# Editing a minibinder against a RimJ/RimL-family N-acetyltransferase

The target was a protein N-acetyltransferase of the RimJ/RimL family from Nocardioides.

Target sequence: MSRLPALISTDRLRLVPVTMADAADMLAGRHQDRWHPDYPRPDDLDAATMVREDDTWGPRHIVLGRLAVGGIGCFGPPDDGETQVGYGLVEAARGSGVATEALRALTAETDRLGVRLRASVEPGNRASVRVLAKCGFTELRGSDEDGNLVMARPLPVHPAP

Starting binder sequence: MFEKLSKKHQKIVLSAAKSYKTMKGKISKEDFLEVSAEFFLENEKAAKLAIKVLEEFIKELEK

A model of the two together, with the target as the first chain:
Amino acid sequence: MSRLPALISTDRLRLVPVTMADAADMLAGRHQDRWHPDYPRPDDLDAATMVREDDTWGPRHIVLGRLAVGGIGCFGPPDDGETQVGYGLVEAARGSGVATEALRALTAETDRLGVRLRASVEPGNRASVRVLAKCGFTELRGSDEDGNLVMARPLPVHPAP
Amino acid sequence: MFEKLSKKHQKIVLSAAKSYKTMKGKISKEDFLEVSAEFFLENEKAAKLAIKVLEEFIKELEK
């Protein structure tokens, strides 16, 4: 069975699984000192409802330095070789390439496992469209039921080093 | 014009045009072209050509 690594790291970031204990704190409104004051965001609370024991595909804290400043993860393990990814940052962490860096790190791992990713994004959210495009989500699949653009990332012909 | 695009850009333009069929009425043509431009960032000249080709394809779909 395909599993993502327990920890995914970049030059600045650690993508650390949201634990069952973290999810309980998030949903109960109990804030941890390791979280930016504006994290979790409402979307991160929605992601917390999907946390399962021993699930490497679920949400991860995006840790910049000492603080979690956002979330990134898949809506579940791959189905037919593909899963959906979501991410977001607290406002204070935007504009410095953090989302792109986090998503590139995740896509490198999913590429190694042969798993395709898709994302749904409001077309007017130009910052998110740009991040997805930079990360290779270049297969446009039209709109979902909510009118969001579905962007998919094909597997590379040659895996990244 | 389409044949002057790289193979990579040809694929992106075709997927974008196909996607527009389901996006029509949910997004303006202008906004869709602006969103699509994000896929061609590596070369401004090639991006202009790709967007022009995509715009032509979209015009045909609106007939």

Every structure and outcome described here was predicted by computation, and none was measured.

## Trial 1: I12N

I12N, in the binder's first helix, gave a poorer predicted binder than the starting design, which served as the initial baseline. The edit exchanged a branched hydrocarbon side chain for a polar amide that is generally less favorable in helices. Neither design could be placed reliably on the target, so contacts could not explain the decline. I12 was retained.

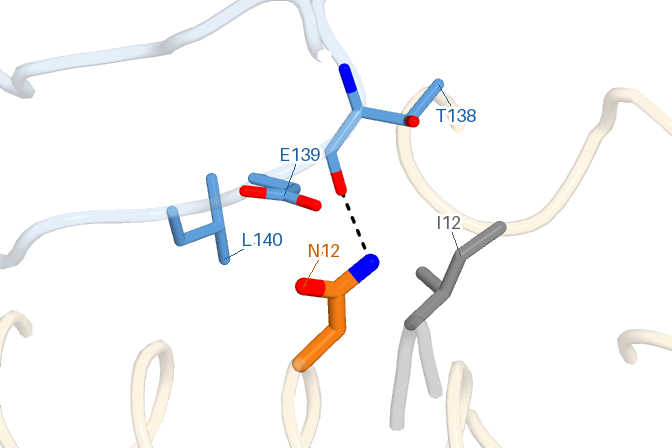
I12N is shown with target T138, E139 and L140, with the old side chain in gray, the new one in orange and target residues in blue. Dashes in these pictures mark polar contacts in a single prediction; a bond that most other predictions lack is treated as absent in the text.

## Trial 2: E34D, E38K and F39Q

Together, E34D, E38K and F39Q made a poorer predicted binder and were discarded. These second-helix edits shortened one acidic side chain, reversed the charge of another and replaced an aromatic ring with an amide. The binding mode was uncertain before and after, and no single edit could be blamed.

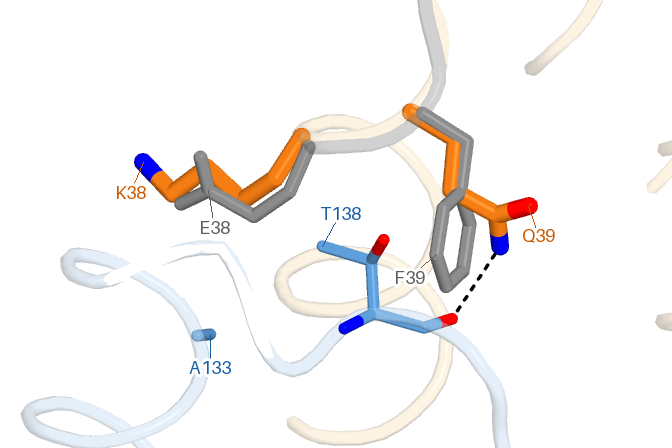
F39Q and E38K are shown with target A133 and T138, with the old binder laid onto the new pose.

## Trial 3: V35Y

With V35Y in the second helix, the design was a poorer predicted binder than the baseline. Tyrosine put a large ring and a hydroxyl group where a compact hydrophobic residue had been. Neither version had a dependable position on the target, leaving the cause unresolved, and valine was kept.

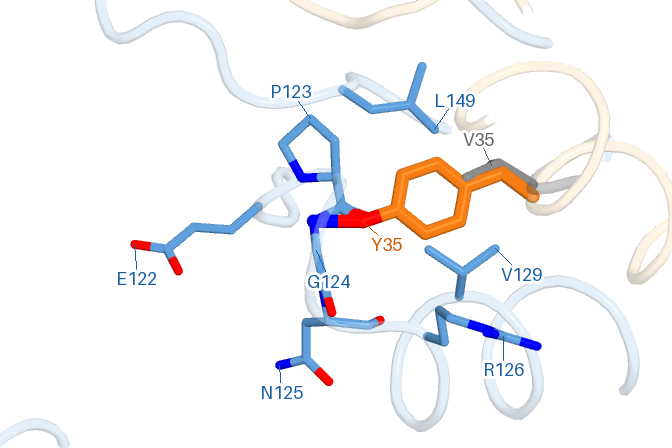
V35Y is shown with target residues including P123, R126, V129 and L149.

## Trial 4: V35F

V35F yielded a poorer predicted binder and was not adopted. There was again no trustworthy interface to inspect. Since phenylalanine lacks the hydroxyl of tyrosine, the two results suggested that aromatic bulk itself was unhelpful at this second-helix position, at least in the starting sequence.

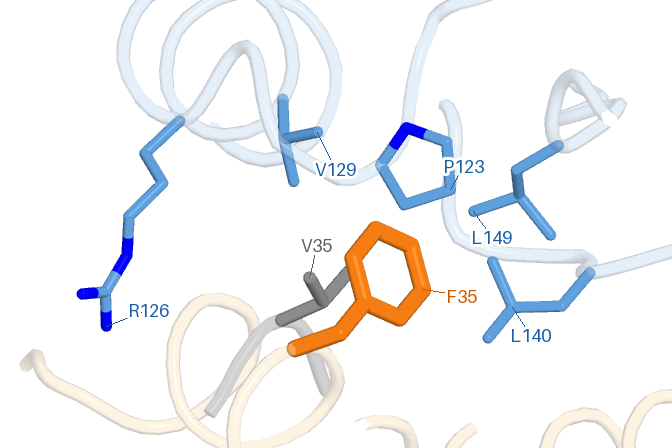
V35F is shown with target P123, R126, V129, L140 and L149.

## Trial 5: F32Y

F32Y, in the second helix, produced a far better predicted binder and became the baseline. With one added hydroxyl group, a design that could not be placed reliably now had a defined position on the target.

Y32 itself only grazed target L140, which did not explain so large a gain. The hydroxyl may have acted indirectly, perhaps by influencing how the binder's helices sat together and presented other side chains.

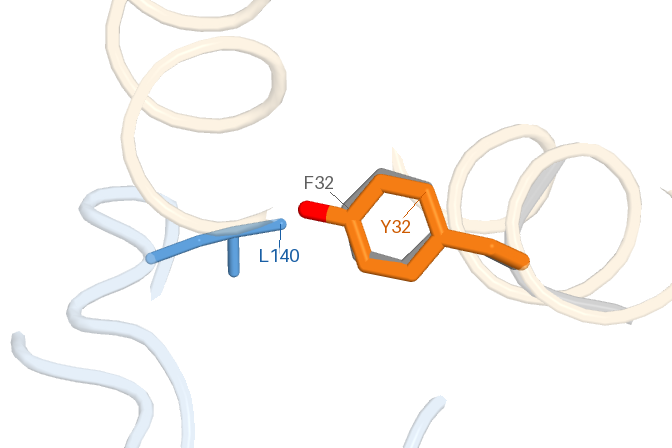
F32Y is shown with target L140.

## Trial 6: A16I, E34Q and E38K

Combining A16I, E34Q and E38K gave a far poorer predicted binder, which was discarded. In the baseline, A16 in the first helix lightly contacted target L140. In the second helix, E34 made a salt bridge and a backbone hydrogen bond to target R126, while E38 paired with target R126 and R130 and lay against V129.

The variant had no reliable placement. Removing negative charges and adding a positive one beside the arginines was a plausible cause, although crowding by the larger isoleucine could not be excluded.

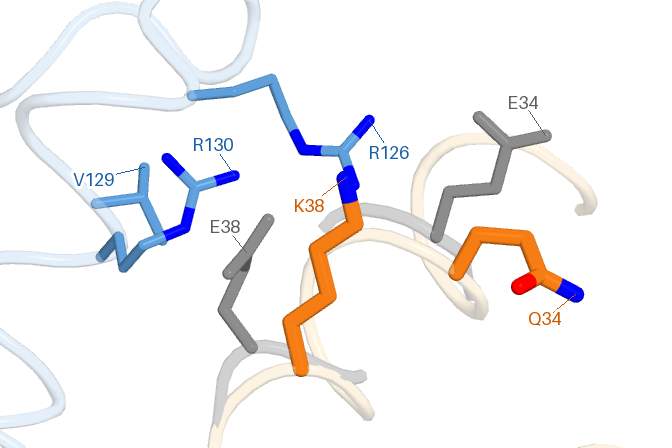
E38K and E34Q are shown with target R126, V129 and R130, with the variant laid onto the earlier design's pose.

## Trial 7: V35H, E38R and F39N

The second-helix edits V35H, E38R and F39N left a far poorer predicted binder, and the baseline stood. Binder V35 had rested against target P123 and V129, and binder F39 against target A133, T138, L140 and M151. The edits made both positions polar and turned E38, a partner of the target arginines, into an arginine itself. The binding mode became uncertain, possibly through lost hydrophobic packing, charge repulsion or both.

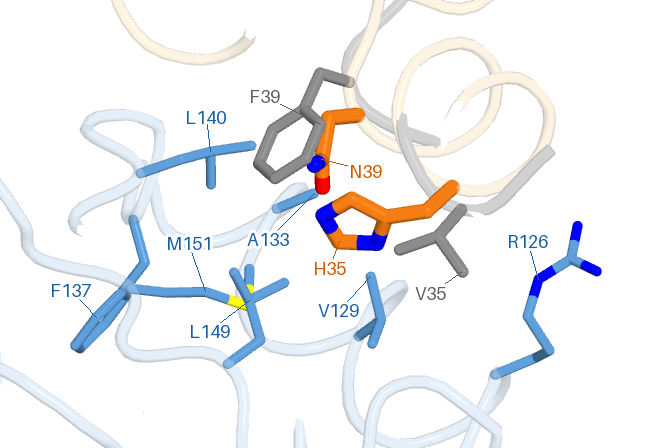
V35H and F39N are shown with target residues including V129, A133, L140 and M151, with the variant superposed on the earlier design's pose.

## Trial 8: S19Q, S36A and E38A

A far poorer predicted binder resulted from S19Q, S36A and E38A, and none was kept. In the first helix, S19 had sat against target L140 and hydrogen-bonded to the backbone of target G142, an arrangement that a longer glutamine might not fit. S36A removed a hydroxyl from a residue that skimmed target L140, and E38A removed the charge that paired with target R126 and R130. The variant could not be positioned with confidence, and these effects were inseparable.

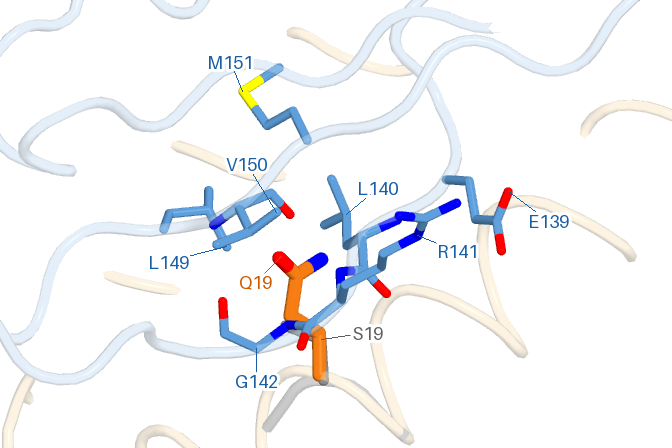
S19Q is shown with target residues including L140, R141 and G142, with the variant laid onto the earlier design's pose.

## Trial 9: S15A

S15A made the design a far poorer predicted binder and was rejected. This first-helix serine had hydrogen-bonded to the backbone of target T138 and L140 and contacted E139. Alanine differs only in lacking the hydroxyl, yet the defined binding mode disappeared. A polar side chain therefore seemed important opposite this stretch of target backbone.

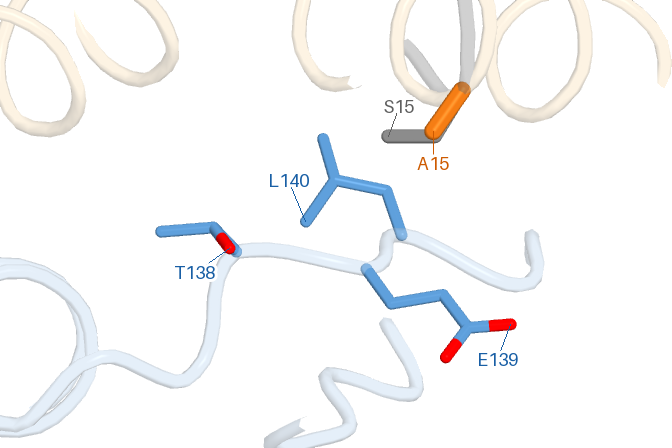
S15A is shown with target T138, E139 and L140.

## Trial 10: A16P

The A16P variant was a far poorer predicted binder, so alanine stayed. A16 had made only marginal contact with target L140, but the variant lost its reliable placement altogether. Proline cannot donate a backbone hydrogen bond and probably distorted the first helix near binder S15 and S19, which both bonded to the target backbone.

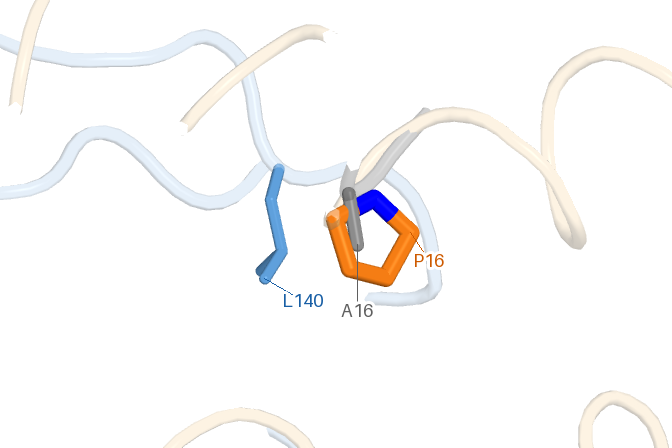
A16P is shown with target L140.

## Trial 11: S36D

S36D, in the second helix, gave a far poorer predicted binder and was dropped. Serine had just reached target L140, whereas the aspartate variant had no dependable interface. A likely reason was the cost of stripping water from a charged group beside a hydrophobic leucine. A residue with little contact can thus still be restricted by its surroundings.

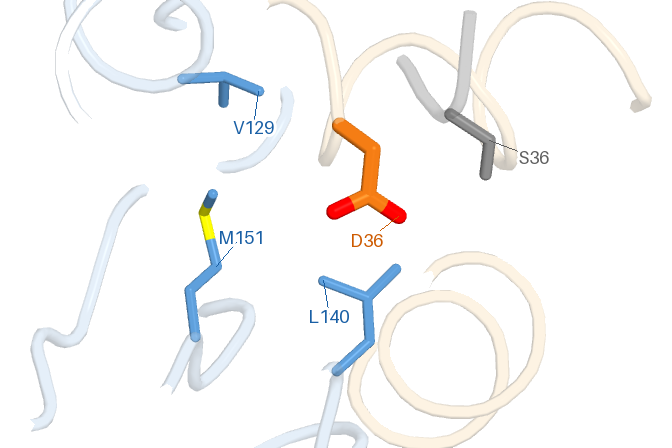
S36D is shown with target V129, L140 and M151, with the variant superposed on the earlier design's pose.

## Trial 12: E38T

E38T was a poorer predicted binder than the baseline and was not carried forward. Glutamate had formed salt bridges with target R126 and R130 and lain against V129 and R130, while threonine only brushed target V129 and A133. Elsewhere, binder K26 gained contact with target G147, and binder S15 lost its packing against target E139. The missing salt bridges may have mattered in this baseline, but so may threonine's branching near the backbone, which suits helices poorly.

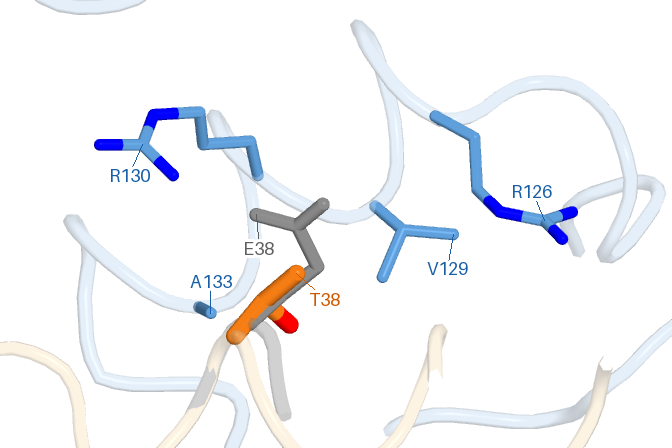
E38T is shown with target R126, V129, R130 and A133.

## Trial 13: E34A

E34A gave a comparable predicted binder, and the baseline was unchanged. The second-helix glutamate's salt bridge and backbone hydrogen bond to target R126 gave way to a faint contact with the same residue. Those interactions appeared dispensable, perhaps because water competes with such pairings or because alanine's preference for helices offset the loss.

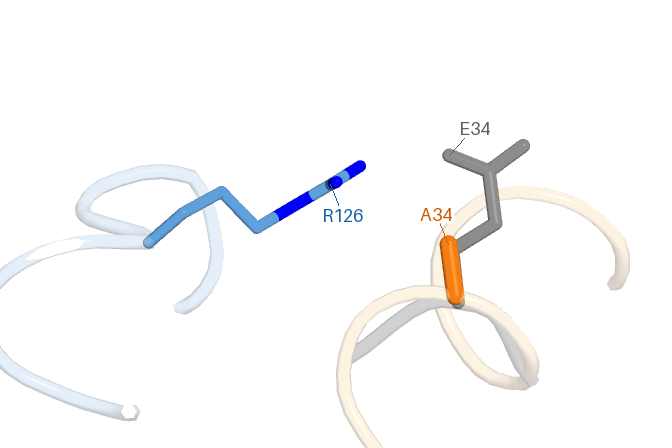
E34A is shown with target R126.

## Trial 14: I27L, S36A and E38K

With I27L, S36A and E38K, the design was a far poorer predicted binder and was set aside. The edits reshaped a loop residue that had contacted target P123, removed a hydroxyl near target L140 and reversed a charge facing target R126 and R130. No reliable placement remained. Repulsion was consistent with the other trials that put a positive charge at binder position 38, although that change was never tested alone.

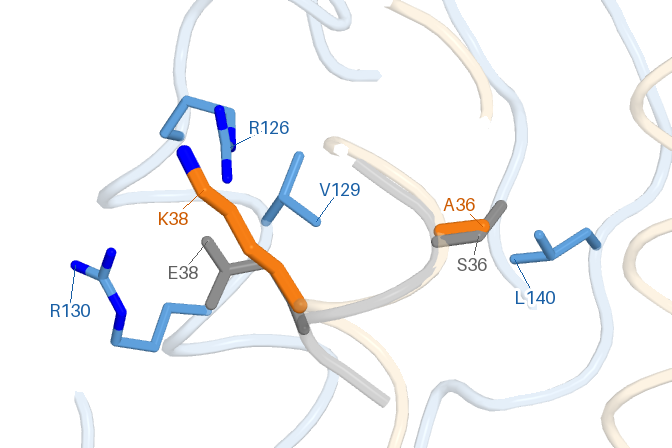
E38K and S36A are shown with target R126, V129, R130 and L140, with the variant laid onto the earlier design's pose.

## Trial 15: I27F

I27F, in the loop between the first two helices, led to a far poorer predicted binder. Isoleucine had nestled against target P123, but with phenylalanine the binding mode became uncertain. Both side chains are hydrophobic, which suggested that the larger, rigid ring fitted badly against the proline or within the binder itself. I27 was retained.

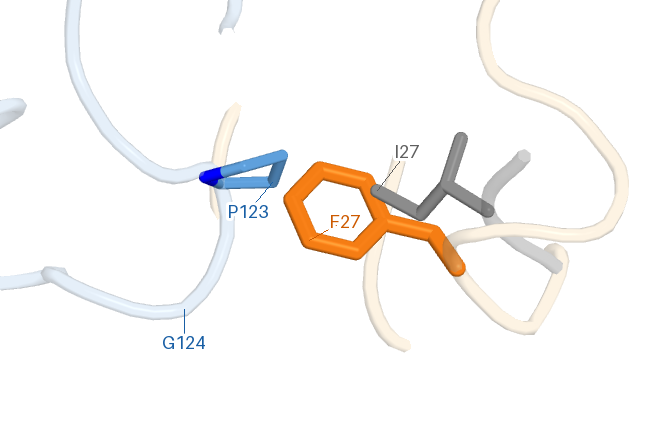
I27F is shown with target P123 and G124.

## Trial 16: F39L

F39L, in the second helix, led to a far better predicted binder and joined F32Y in the baseline. Phenylalanine had contacted target A133, T138, L140 and M151, whereas leucine kept only L140. Binder S19 gained packing against target R141, and binder S15 lost its hydrogen bond to the backbone of target T138.

The prediction thus improved even though the edited residue touched less of the target. Leucine, smaller but still hydrophobic, may have let the helices settle more comfortably against the target strand.

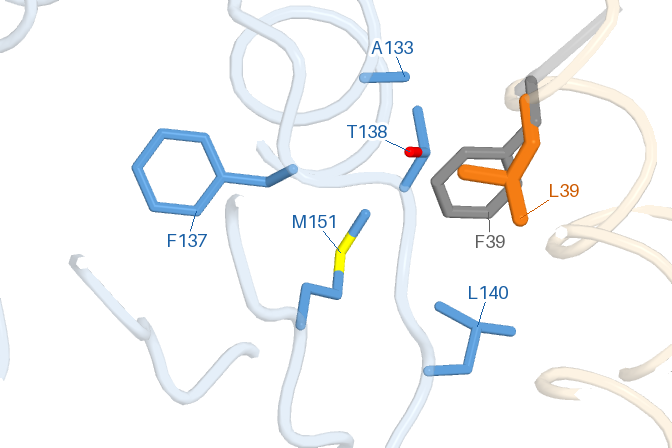
F39L is shown with target A133, F137, T138, L140 and M151.

## Trial 17: L41V

L41V left the design a similar predicted binder and was not adopted. In the loop after the second helix, leucine had made glancing contact with target R130 and K134, and the shorter valine made no consistent contact. Binder M23 gained packing against target P123, as did binder L39 against target T138, without a net benefit. Position 41 appeared peripheral in this baseline.

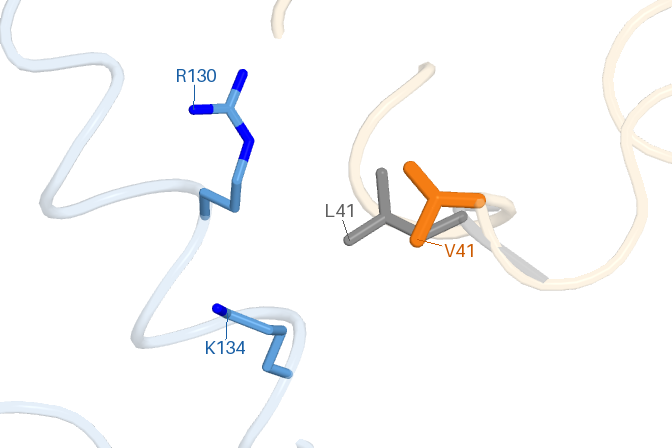
L41V is shown with target R130 and K134.

## Trial 18: D31Q

As a predicted binder, the D31Q variant was about equal to the baseline, which kept aspartate. Neither side chain at this second-helix position engaged the target consistently, which probably explained why exchanging an acid for a longer, neutral amide mattered little.

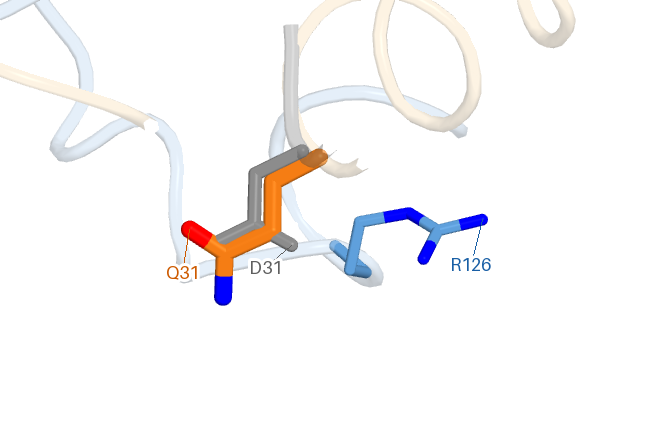
D31Q is shown with target R126.

## Trial 19: K8E, S15N and E38S

Together, K8E, S15N and E38S made a better predicted binder, and all were carried forward. Position 8, in the first helix, had no persistent target contact with either charge. Binder N15 still lay against target E139 but lacked serine's hydrogen bond to the backbone of target L140. In the second helix, S38 only skimmed target V129 and A133, giving up glutamate's packing against V129 and R130 and its salt bridge to R130. Binder K26 also lost a hydrogen bond to target S143, and binder V35 its packing against target V129.

These losses did not explain the gain, and no edit could be credited individually. They did show that neither the hydrogen bond at position 15 nor the salt bridge at position 38 was required in this combination.

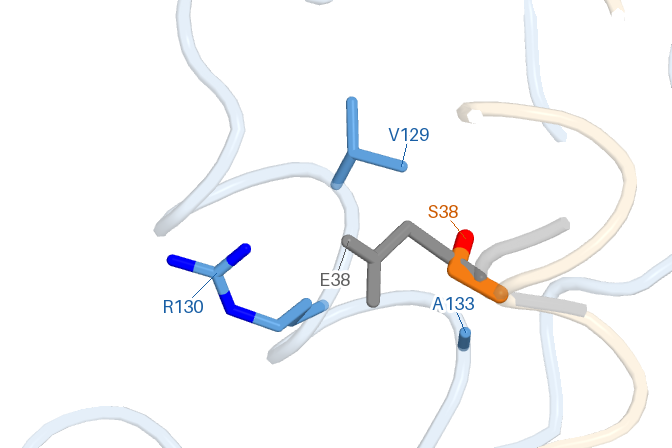
E38S is shown with target V129, R130 and A133.

## The final design and what the predictions favored

The best design came from trial 19 and carried K8E, S15N, F32Y, E38S and F39L. It was a far better predicted binder than the starting design, with a confidently modelled interface.

Final binder sequence: MFEKLSKEHQKIVLNAAKSYKTMKGKISKEDYLEVSASLFLENEKAAKLAIKVLEEFIKELEK

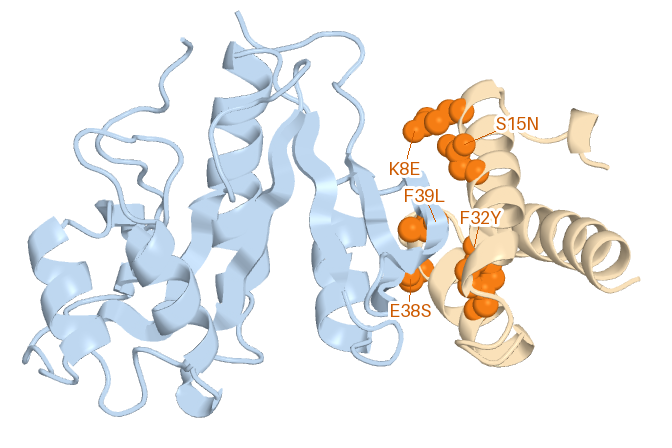
The whole final complex is shown with the target in pale blue, the binder in pale orange and the side chains that differ from the start as orange spheres.

The binder's first helix followed target residues 138 to 143. Binder I12 contacted target T138, and binder N15 met target E139. Binder S19 lay against target L140 and R141 and hydrogen-bonded to the G142 backbone, while binder T22 hydrogen-bonded with target S143. Binder M23 spanned target P123, G142, S143 and L149. In the loop, K26 reached target S143 and G147, and I27 rested on target P123.

From the second helix, D31 and E34 formed salt bridges with target R126, against which V35 also packed. Binder L39 contacted target L140, and binder L41 met target A133 and K134.

The predictions most clearly favored tyrosine at binder position 32 and leucine at 39, each over phenylalanine. They also supported a compact polar residue at 15 and aliphatic residues at 12, 27 and 35. Serine at 19 looked well suited, although it was only changed alongside other edits. Acids at 31 and 34 complemented target R126, but each was replaceable in an earlier baseline, as was L41. Position 38 accommodated glutamate or, in the final combination, serine, while threonine fared worse than glutamate.

The predictions disfavored aromatic rings at binder positions 27 and 35, alanine at 15, proline at 16 and aspartate at 36. On the weaker evidence of combined edits, they also argued against polar amides at 39 and a positive charge at 38, opposite the target's arginines.